# An antibody Fv against an N-acetyltransferase domain-containing protein

The target is an N-acetyltransferase domain-containing protein from Pseudomonadota.

Target sequence (residues unprefixed): MSDVRLEPVPGSDPGLTLALSASGLPIEDLGEPGRSFFRAVSSDGGTIGYAGIETCGDAVLLRSMVILPEHRGKSFGRSLIKETLKAVKESSAVFLATTTAAPFFESLGFVAVERADAPSAVLATRQLSGICPASATIMKLSNPPT

Starting Fv (heavy chain H:, light chain L:, each numbered sequentially): VH: DVQLQESGPSLVKPSQTLSLTCSVTGDSDRIGQLSWIRKFPGNRLEYMGYVWFDGTSNYNPSLKSRISITRDTSKNQYYLDLNSVTTEDTATYYCANGGFKYWGQGTLVTVSA VL: DIVLTQSPATLSVTPGNSVSLSCRASQSIGKLLHWYQQKSHESPRLLIKYASKLMSGIPSRFRGRGRGTRFRLSINSVETEDFGMYFCQQLNEFPYTFGGGTKLEIK

Co-folded model of the target and the binder:
Amino acid sequence: MSDVRLEPVPGSDPGLTLALSASGLPIEDLGEPGRSFFRAVSSDGGTIGYAGIETCGDAVLLRSMVILPEHRGKSFGRSLIKETLKAVKESSAVFLATTTAAPFFESLGFVAVERADAPSAVLATRQLSGICPASATIMKLSNPPT
Amino acid sequence: DVQLQESGPSLVKPSQTLSLTCSVTGDSDRIGQLSWIRKFPGNRLEYMGYVWFDGTSNYNPSLKSRISITRDTSKNQYYLDLNSVTTEDTATYYCANGGFKYWGQGTLVTVSA
Amino acid sequence: DIVLTQSPATLSVTPGNSVSLSCRASQSIGKLLHWYQQKSHESPRLLIKYASKLMSGIPSRFRGRGRGTRFRLSINSVETEDFGMYFCQQLNEFPYTFGGGTKLEIK
């Protein structure tokens, strides 16, 4: 079963920090305001990964998304995106940055946007102004389905 | 990799419900978003809406009161239902994946008394 | 809804000559525009995504340019297989509308 539930965790959660660090993902700004983080848990109670959201004016940045190595390749990625989007209330646009997963997100209806075309509030985040590599693809979902 | 194929009746009477199926074969796990698009006589294309892998959806406001797009994961099938059709709904109907790289062959539906 | 206006509606060309097709958006869409070819009795075929990125397997004589509200599809040295309908589609906001099309036909 690819059933996944999210449990809120603080930015200081040791499991979150360890998982992000082990995956080479940024950990410098986890304690800053406007961010929410979650532990993803399978139906049998095991931790499968983590996700985060960051409020950017009228938009939301999906961030800090990781599936633990032992759970990869089991369709948890789509479930993680689905459950994380439930925590994103009534936002009209969802953004993320990815270096390797653009085809996966395109299959879900995300589109690649150039940095010049992204909202200033999204570009001003620590993730996009300094932490993520310049080669990362910014992706957008304009109307998440209900 | 992935093949899409539309099926359903070619003739529907006014006021009835138009019901179509999009069947997915090959690497069906590559379908995260499935869209329906139609082409009217005179070559005008209209984007109708989509359904996600989890069953959530989004519909063109021009159709919102009449349209339903659903799926059956056990059959790798996606469905379009369009209620209360008129002759203006005569069109070729297509399904397409989220990146719009893969399209079905299209099916012509004529609405006529 | 974002309106895409394609011009000309019909373009007659002798094979070997080059053509340019126009798509204009009613508001800025960045580079979120796809180009399609549709031949008689076929489904649309994605040629170019994001205004300028040529899809794998599409001949290099096809080229897309533009951003904002003005976009062009160029075909250098048109071949007989290129005749058919051409559509643009915007991906900036739902619903993901299409242009009215340009028919490319033999002169």
């Amino acid at each position: 079963m690819s059933d996944v539930r999210l449990e809120p965790v603080p930015g200081s959660d040791p499991g979150l920090t360890l998982a992000l660090s082990a995956s080479g993902l940024p950990i410098e700004d986890l304690g800053e305001p406007g961010r929410s983080f979650f532990r993803a848990v399978s139906s049998d109670g095991g931790t499968i990964g983590y996700a985060g959201i960051e409020t950017c004016g009228d938009a939301v940045l999906l961030r800090s998304m990781v599936i633990l190595p032992e759970h990869r390749g089991k369709s948890f990625g789509r479930s993680l995106i689905k459950e994380t989007l439930k925590a994103v209330k009534e936002s009209s646009a969802v953004f993320l940055a990815t270096t390797t997963a653009a085809p996966f997100f395109e299959s879900l209806g995300f589109v690649a946007v150039e940095r010049a075309d992204a909202p200033s509030a999204v570009l001003a985040t620590r993730q996009l102004s300094g932490i993520c590599p310049a080669s990362a693809t910014i992706m957008k979902l304009s109307n998440p389905p209900t | 990799d992935v093949q899409l194929q539309e099926s359903g009746p070619s003739l529907v009477k006014p006021s009835q419900t138009l019901s179509l199926t999009c069947s997915v074969t090959g690497d069906s796990d590559r379908i995260g978003q499935l869209s329906w698009i139609r082409k009217f006589p005179g070559n005008r294309l209209e984007y109708m809406g989509y359904v996600w892998f989890d069953g959530t959806s989004n519909y063109n406001p021009s159709l919102k009161s009449r349209i339903s797009i659903t799926r059956d994961t056990s059959k790798n099938q996606y469905y379009l239902d369009l209620n209360s059709v008129t002759t203006e709904d005569t069109a070729t109907y297509y399904c397409a994946n989220g990146g719009f790289k893969y399209w079905g062959q299209g099916t012509l539906v004529t609405v006529s008394a | 809804d974002i309106v895409l206006t394609q011009s000309p509606a019909t373009l007659s060309v002798t094979p070997g000559n080059s053509v340019s097709l126009s798509c204009r958006a009613s508001q800025s869409i960045g580079k979120l525009l796809h180009w399609y070819q549709q031949k008689s009795h076929e489904s649309p075929r994605l040629l170019i995504k994001y205004a300028s990125k040529l899809m794998s397997g599409i001949p290099s004589r096809f080229r897309g340019r533009g951003r904002g509200t003005r976009f062009r599809l160029s075909i250098n040295s048109v071949e007989t297989e290129d005749f058919g309908m051409y559509f643009c589609q915007q991906l900036n906001e739902f619903p993901y509308t299409f242009g009215g099309g340009t028919k490319l036909e033999i002169k």

All structures and outcomes here are computed predictions, untested by experiment.

## The light-chain loops near Val111 and Asp117

Trial 1 combines H:p.Tyr50Ser and L:p.Tyr50Trp. H:Tyr50 hydrogen-bonds to the backbone of target Asn143 and rests on Pro145. L:Tyr50 lies against Glu106, Val111 and Ala112, hydrogen-bonding to Glu106 and the Ala112 backbone. Predicted call: binding is about the same, so neither change is kept.

H:Ser50 bonds to Asn143, while L:Trp50 keeps the packing without the tyrosine's hydrogen bonds. New bonds from H:Gln33 to Leu108 and Asn143 may offset the losses.

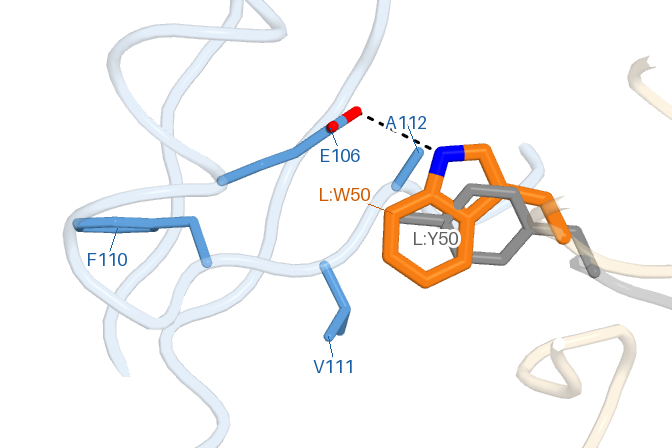
L:p.Tyr50Trp, with the old side chain gray, the new one orange, and target Glu106, Val111 and Ala112 blue. The close-ups each come from a single predicted structure, whose polar contacts are dashed; a bond that most other predictions lack is treated as absent in the text.

Trial 2 makes H:p.Lys101Phe and L:p.Gly30Lys. H:Lys101 has no lasting target contact, and L:Gly30 only grazes Asp117. As a result of the pair, predicted affinity increases, and this becomes the best design so far.

L:Lys30 lies against Asp117, an opposite charge, but also near the positive Lys140. H:Phe101 still makes no stable contact. The contacts do not clearly explain the gain.

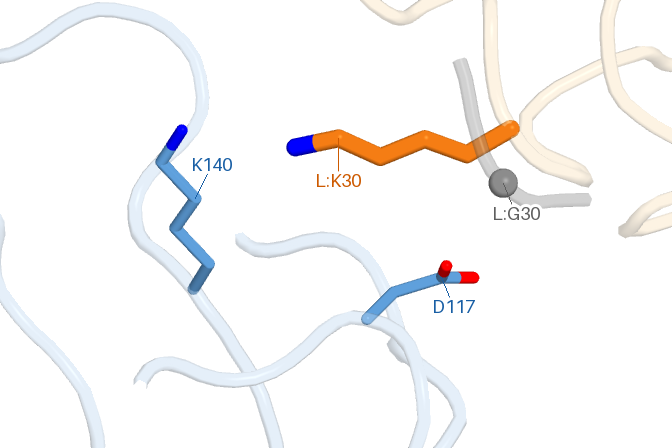
L:p.Gly30Lys beside target Asp117 and Lys140.

Trial 3 pairs H:p.Ser28Pro with the reversion L:p.Lys30Gly. H:Ser28 brushes Arg78, and L:Lys30 rests on Asp117. Next to the best design so far, the variant is predicted to bind about equally well and is not kept.

H:Pro28 has no steady partner, and L:Gly30 hardly reaches Asp117. The lysine may therefore be dispensable, which hints that H:Phe101 helps indirectly, although the proline could mask a loss.

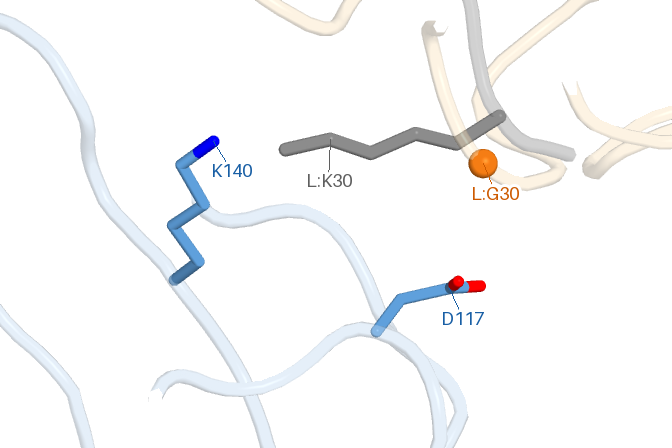
L:p.Lys30Gly beside target Asp117 and Lys140.

## The helix end at Ser107

Trial 4 introduces H:p.Gly32Asn and H:p.Gly98Leu. H:Gly32 lightly touches Arg78, Ser107 and Leu108, while H:Gly98 skims Glu106 and Ser107. Predicted call: binding is greatly reduced, and both changes are dropped.

The variant cannot be placed reliably on the target, so its contacts are unknown. Glycine lets a loop approach closely, and either added side chain could crowd the helix end.

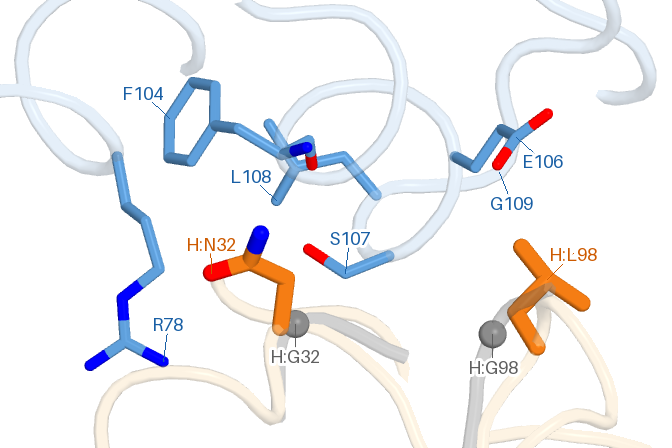
H:p.Gly32Asn and H:p.Gly98Leu laid onto the earlier pose, near target Arg78, Glu106, Ser107 and Leu108.

Trial 5 makes H:p.Gly32Leu and H:p.Gln33His. H:Gly32 sits just within reach of Arg78, Ser107 and Leu108, and H:Gln33 hydrogen-bonds to Ser107, backbone to backbone. With these changes, computed affinity falls sharply, and neither is kept.

No dependable binding arrangement emerges. Both replacements of H:Gly32 accompany large losses, suggesting little room there, though neither is tested alone.

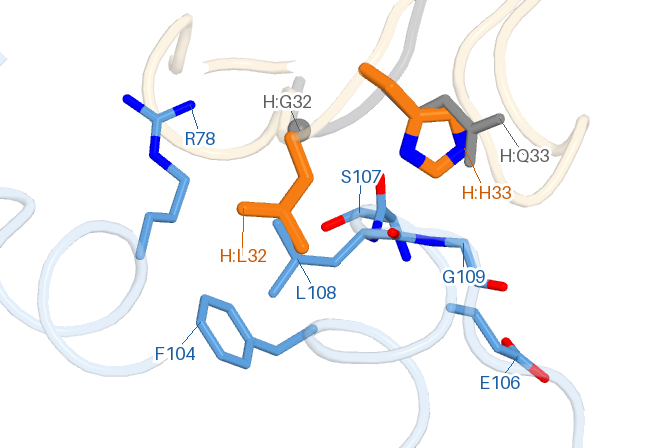
H:p.Gly32Leu and H:p.Gln33His laid onto the earlier pose, near target Arg78, Ser107 and Leu108.

Trial 6 combines H:p.Gly98Ala and L:p.Asn92Asp. The glycine skims Glu106 and Ser107, and the asparagine grazes Ser142. Next to the best design so far, this variant is predicted to bind better, and both changes carry forward.

H:Ala98 settles against Ser107. L:Asp92 forms a salt bridge and a backbone hydrogen bond with Lys140. A methyl group plausibly fills a small gap, while the acid may offset the positive charge of Lys140 near L:Lys30. Either change could supply the gain.

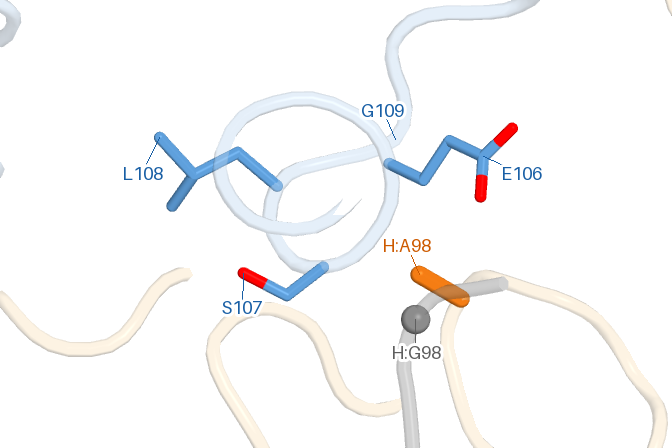
H:p.Gly98Ala beside target Glu106, Ser107, Leu108 and Gly109.

## The surface from Ser107 to Val113

Trial 7 introduces H:p.Ala98Val and L:p.Leu32Ser. H:Ala98 touches Ser107, and L:Leu32 covers Val111 and Val113. Predicted call: binding is much weaker, and the pair is discarded.

The modelled complex is too uncertain to show contacts. Branched valine may be too wide for the alanine's space, and small, polar serine would probably leave the target's valines uncovered.

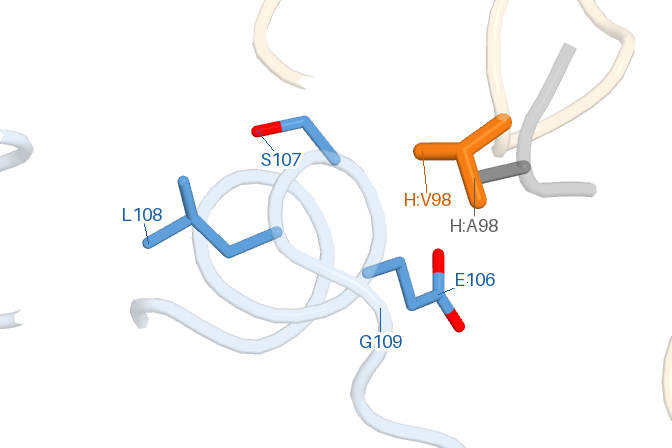
H:p.Ala98Val beside target Glu106, Ser107, Leu108 and Gly109.

Trial 8 makes H:p.Trp52Ala and L:p.Leu32Trp. H:Trp52 lies across Leu85, Leu108 and Pro145 and bonds to the Leu108 backbone. L:Leu32 rests on Val111 and Val113. As a result of these changes, expected affinity drops steeply, and neither is kept.

There is no trustworthy pose to inspect. Alanine probably leaves a hydrophobic gap on the heavy-chain side, while tryptophan may overfill the space above the valines.

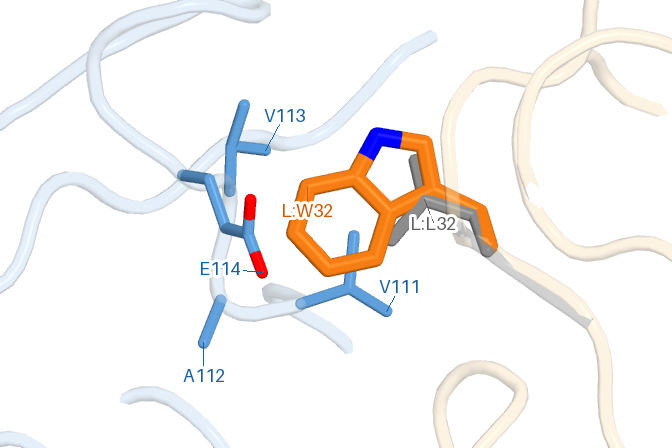
L:p.Leu32Trp laid onto the earlier pose, beside target Val111, Ala112, Val113 and Glu114.

Trial 9 pairs H:p.Ala98Tyr with L:p.Lys30His. The alanine meets Ser107, and the lysine meets Asp117 close to Lys140. Against the best design so far, the variant is predicted to bind far worse and is dropped.

H:Tyr98 now reaches Gly109, Val111 and Asn143 and hydrogen-bonds to Ser142, while L:His30 stays on Asp117. However, L:Asp92 loses its salt bridge and hydrogen bond to Lys140. The large ring may shift the interface, gaining its own contacts at the expense of others.

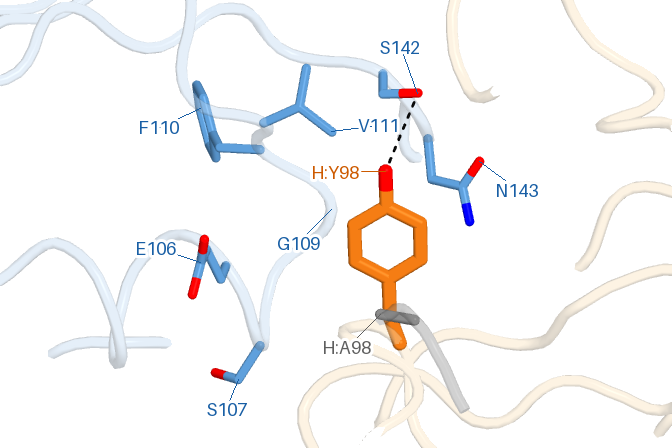
H:p.Ala98Tyr among target Ser107, Gly109, Val111, Ser142 and Asn143.

## The Arg78 helix and the C-terminal tail

Trial 10 introduces H:p.Arg30Trp and H:p.Asn58Trp. H:Arg30 has only glancing contact with Arg78 and Ser107, as does H:Asn58 with Asn143 and Pro144. Predicted call: binding is reduced, so neither change is kept.

H:Trp30 leans on Pro103, and H:Trp58 on Pro144 and Thr146. Meanwhile H:Trp52 loses its packing against Leu108, and H:Asp54 its salt bridge to Lys82. Bulk at the edges seems to disturb more useful contacts.

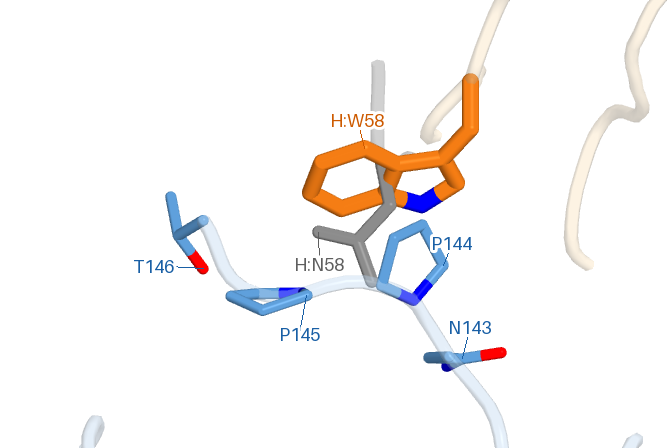
H:p.Asn58Trp beside target Asn143, Pro144, Pro145 and Thr146.

Trial 11 makes H:p.Phe53Ser and L:p.Leu32Met. H:Phe53 lies against Arg78, Lys82 and Leu108, and L:Leu32 against Val111 and Val113. With this pair, predicted affinity decreases greatly, and the variant is discarded.

Its placement on the target is unresolved. Serine probably cannot replace a ring against the long aliphatic stems of arginine and lysine, and flexible methionine may fit the valines less snugly than leucine.

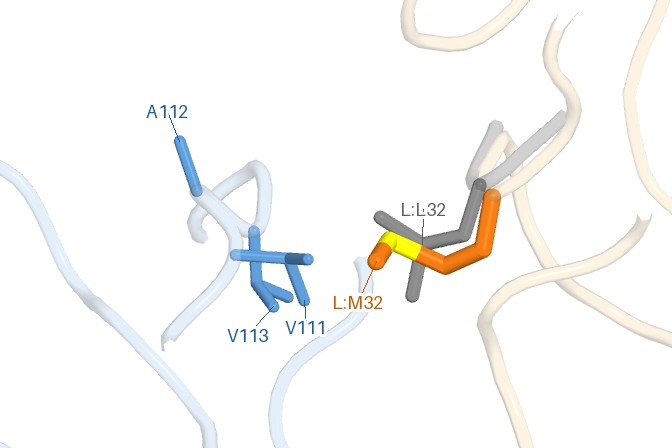
L:p.Leu32Met laid onto the earlier pose, beside target Val111, Ala112 and Val113.

Trial 12 combines L:p.Leu91Ile and L:p.Phe94Tyr. L:Leu91 contacts Val111, and L:Phe94 contacts Asn143. Next to the best design so far, the variant binds better in the prediction, and both changes carry forward.

L:Ile91 stays on Val111, while L:Tyr94 spans Asn143 and Pro144. Elsewhere H:Asp29 gains contact with Ser75 and H:Asn58 with Pro144, although H:Phe53 leaves Leu108 and H:Arg71 nears the like-charged Arg78. These conservative changes may adjust how the whole Fv sits, but their contributions cannot be separated.

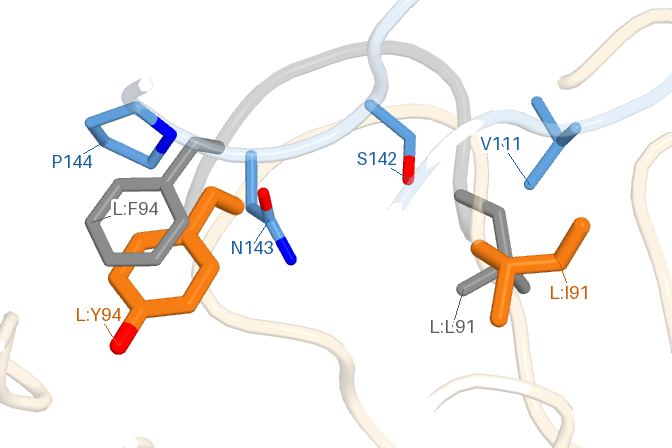
L:p.Phe94Tyr and L:p.Leu91Ile with target Val111, Ser142, Asn143 and Pro144.

Trial 13 introduces H:p.Phe53Gln and H:p.Ala98Lys. The phenylalanine now covers Arg78, Ser79 and Lys82, and the alanine touches Ser107. Predicted call: binding is strongly reduced, and both changes are dropped.

H:Gln53 keeps only Arg78, and H:Lys98 lies along Ser107 and Gly109. Target Arg78 loses its salt bridge with H:Asp29 and its hydrogen bond with the H:Ile31 backbone. Removing the ring may loosen the hold on this helix, while lysine may crowd Ser107.

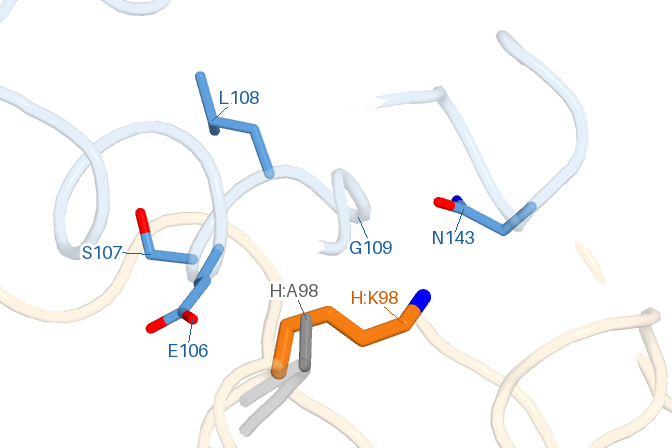
H:p.Ala98Lys beside target Glu106, Ser107, Gly109 and Asn143.

Trial 14 makes H:p.Thr56Ser and L:p.Tyr94Leu. H:Thr56 hydrogen-bonds to Lys82, and L:Tyr94 rests on Asn143 and Pro144. As a result of the pair, modelled affinity decreases, and neither change is kept.

H:Ser56 touches Pro145 instead of Lys82. L:Leu94 keeps Asn143, adding a backbone hydrogen bond, but loses Pro144. H:Asp29 also lets go of Ser75 and Arg78. An aromatic ring may support the tail better, though the lost Lys82 bond could matter as much.

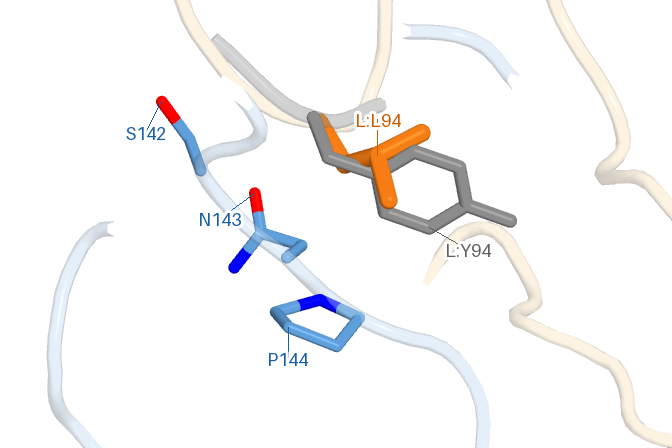
L:p.Tyr94Leu beside target Ser142, Asn143 and Pro144.

## The whole interface

The best design overall comes from trial 12 and is predicted to bind far better than the start. It carries H:p.Gly98Ala, H:p.Lys101Phe, L:p.Gly30Lys, L:p.Leu91Ile, L:p.Asn92Asp and L:p.Phe94Tyr.

Final Fv: VH: DVQLQESGPSLVKPSQTLSLTCSVTGDSDRIGQLSWIRKFPGNRLEYMGYVWFDGTSNYNPSLKSRISITRDTSKNQYYLDLNSVTTEDTATYYCANAGFFYWGQGTLVTVSA VL: DIVLTQSPATLSVTPGNSVSLSCRASQSIKKLLHWYQQKSHESPRLLIKYASKLMSGIPSRFRGRGRGTRFRLSINSVETEDFGMYFCQQIDEYPYTFGGGTKLEIK

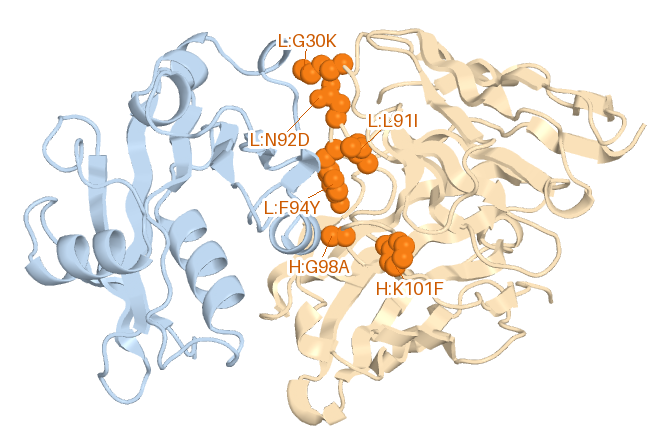
The final complex, with the target pale blue, the binder pale orange, and side chains that differ from the start as orange spheres.

Because the changes come in pairs, preferences at single positions are inferences. Against the target's helices, the predictions favor aromatic rings at H:Trp52 and H:Phe53, flanked by the acids H:Asp29 and H:Asp54 opposite Arg78 and Lys82. Near Ser107 they favor very small residues, H:Gly32 and H:Ala98, alongside the backbone bond from H:Gln33.

On the light chain, they favor branched hydrophobic residues, L:Leu32 and L:Ile91, over Val111, with a ring at L:Tyr50 nearby and another at L:Tyr94 against Asn143 and Pro144. Opposite charges surround this patch: L:Asp92 meets Lys140, L:Lys49 meets Glu106, and L:Lys31 and L:Arg67 face the acidic Glu114 and Asp117 region.

The predictions argue against enlarging H:Gly32 or H:Ala98, removing the rings of H:Trp52, H:Phe53 or L:Tyr94, replacing L:Leu32, and adding bulk at the edges at the cost of existing packing and salt bridges.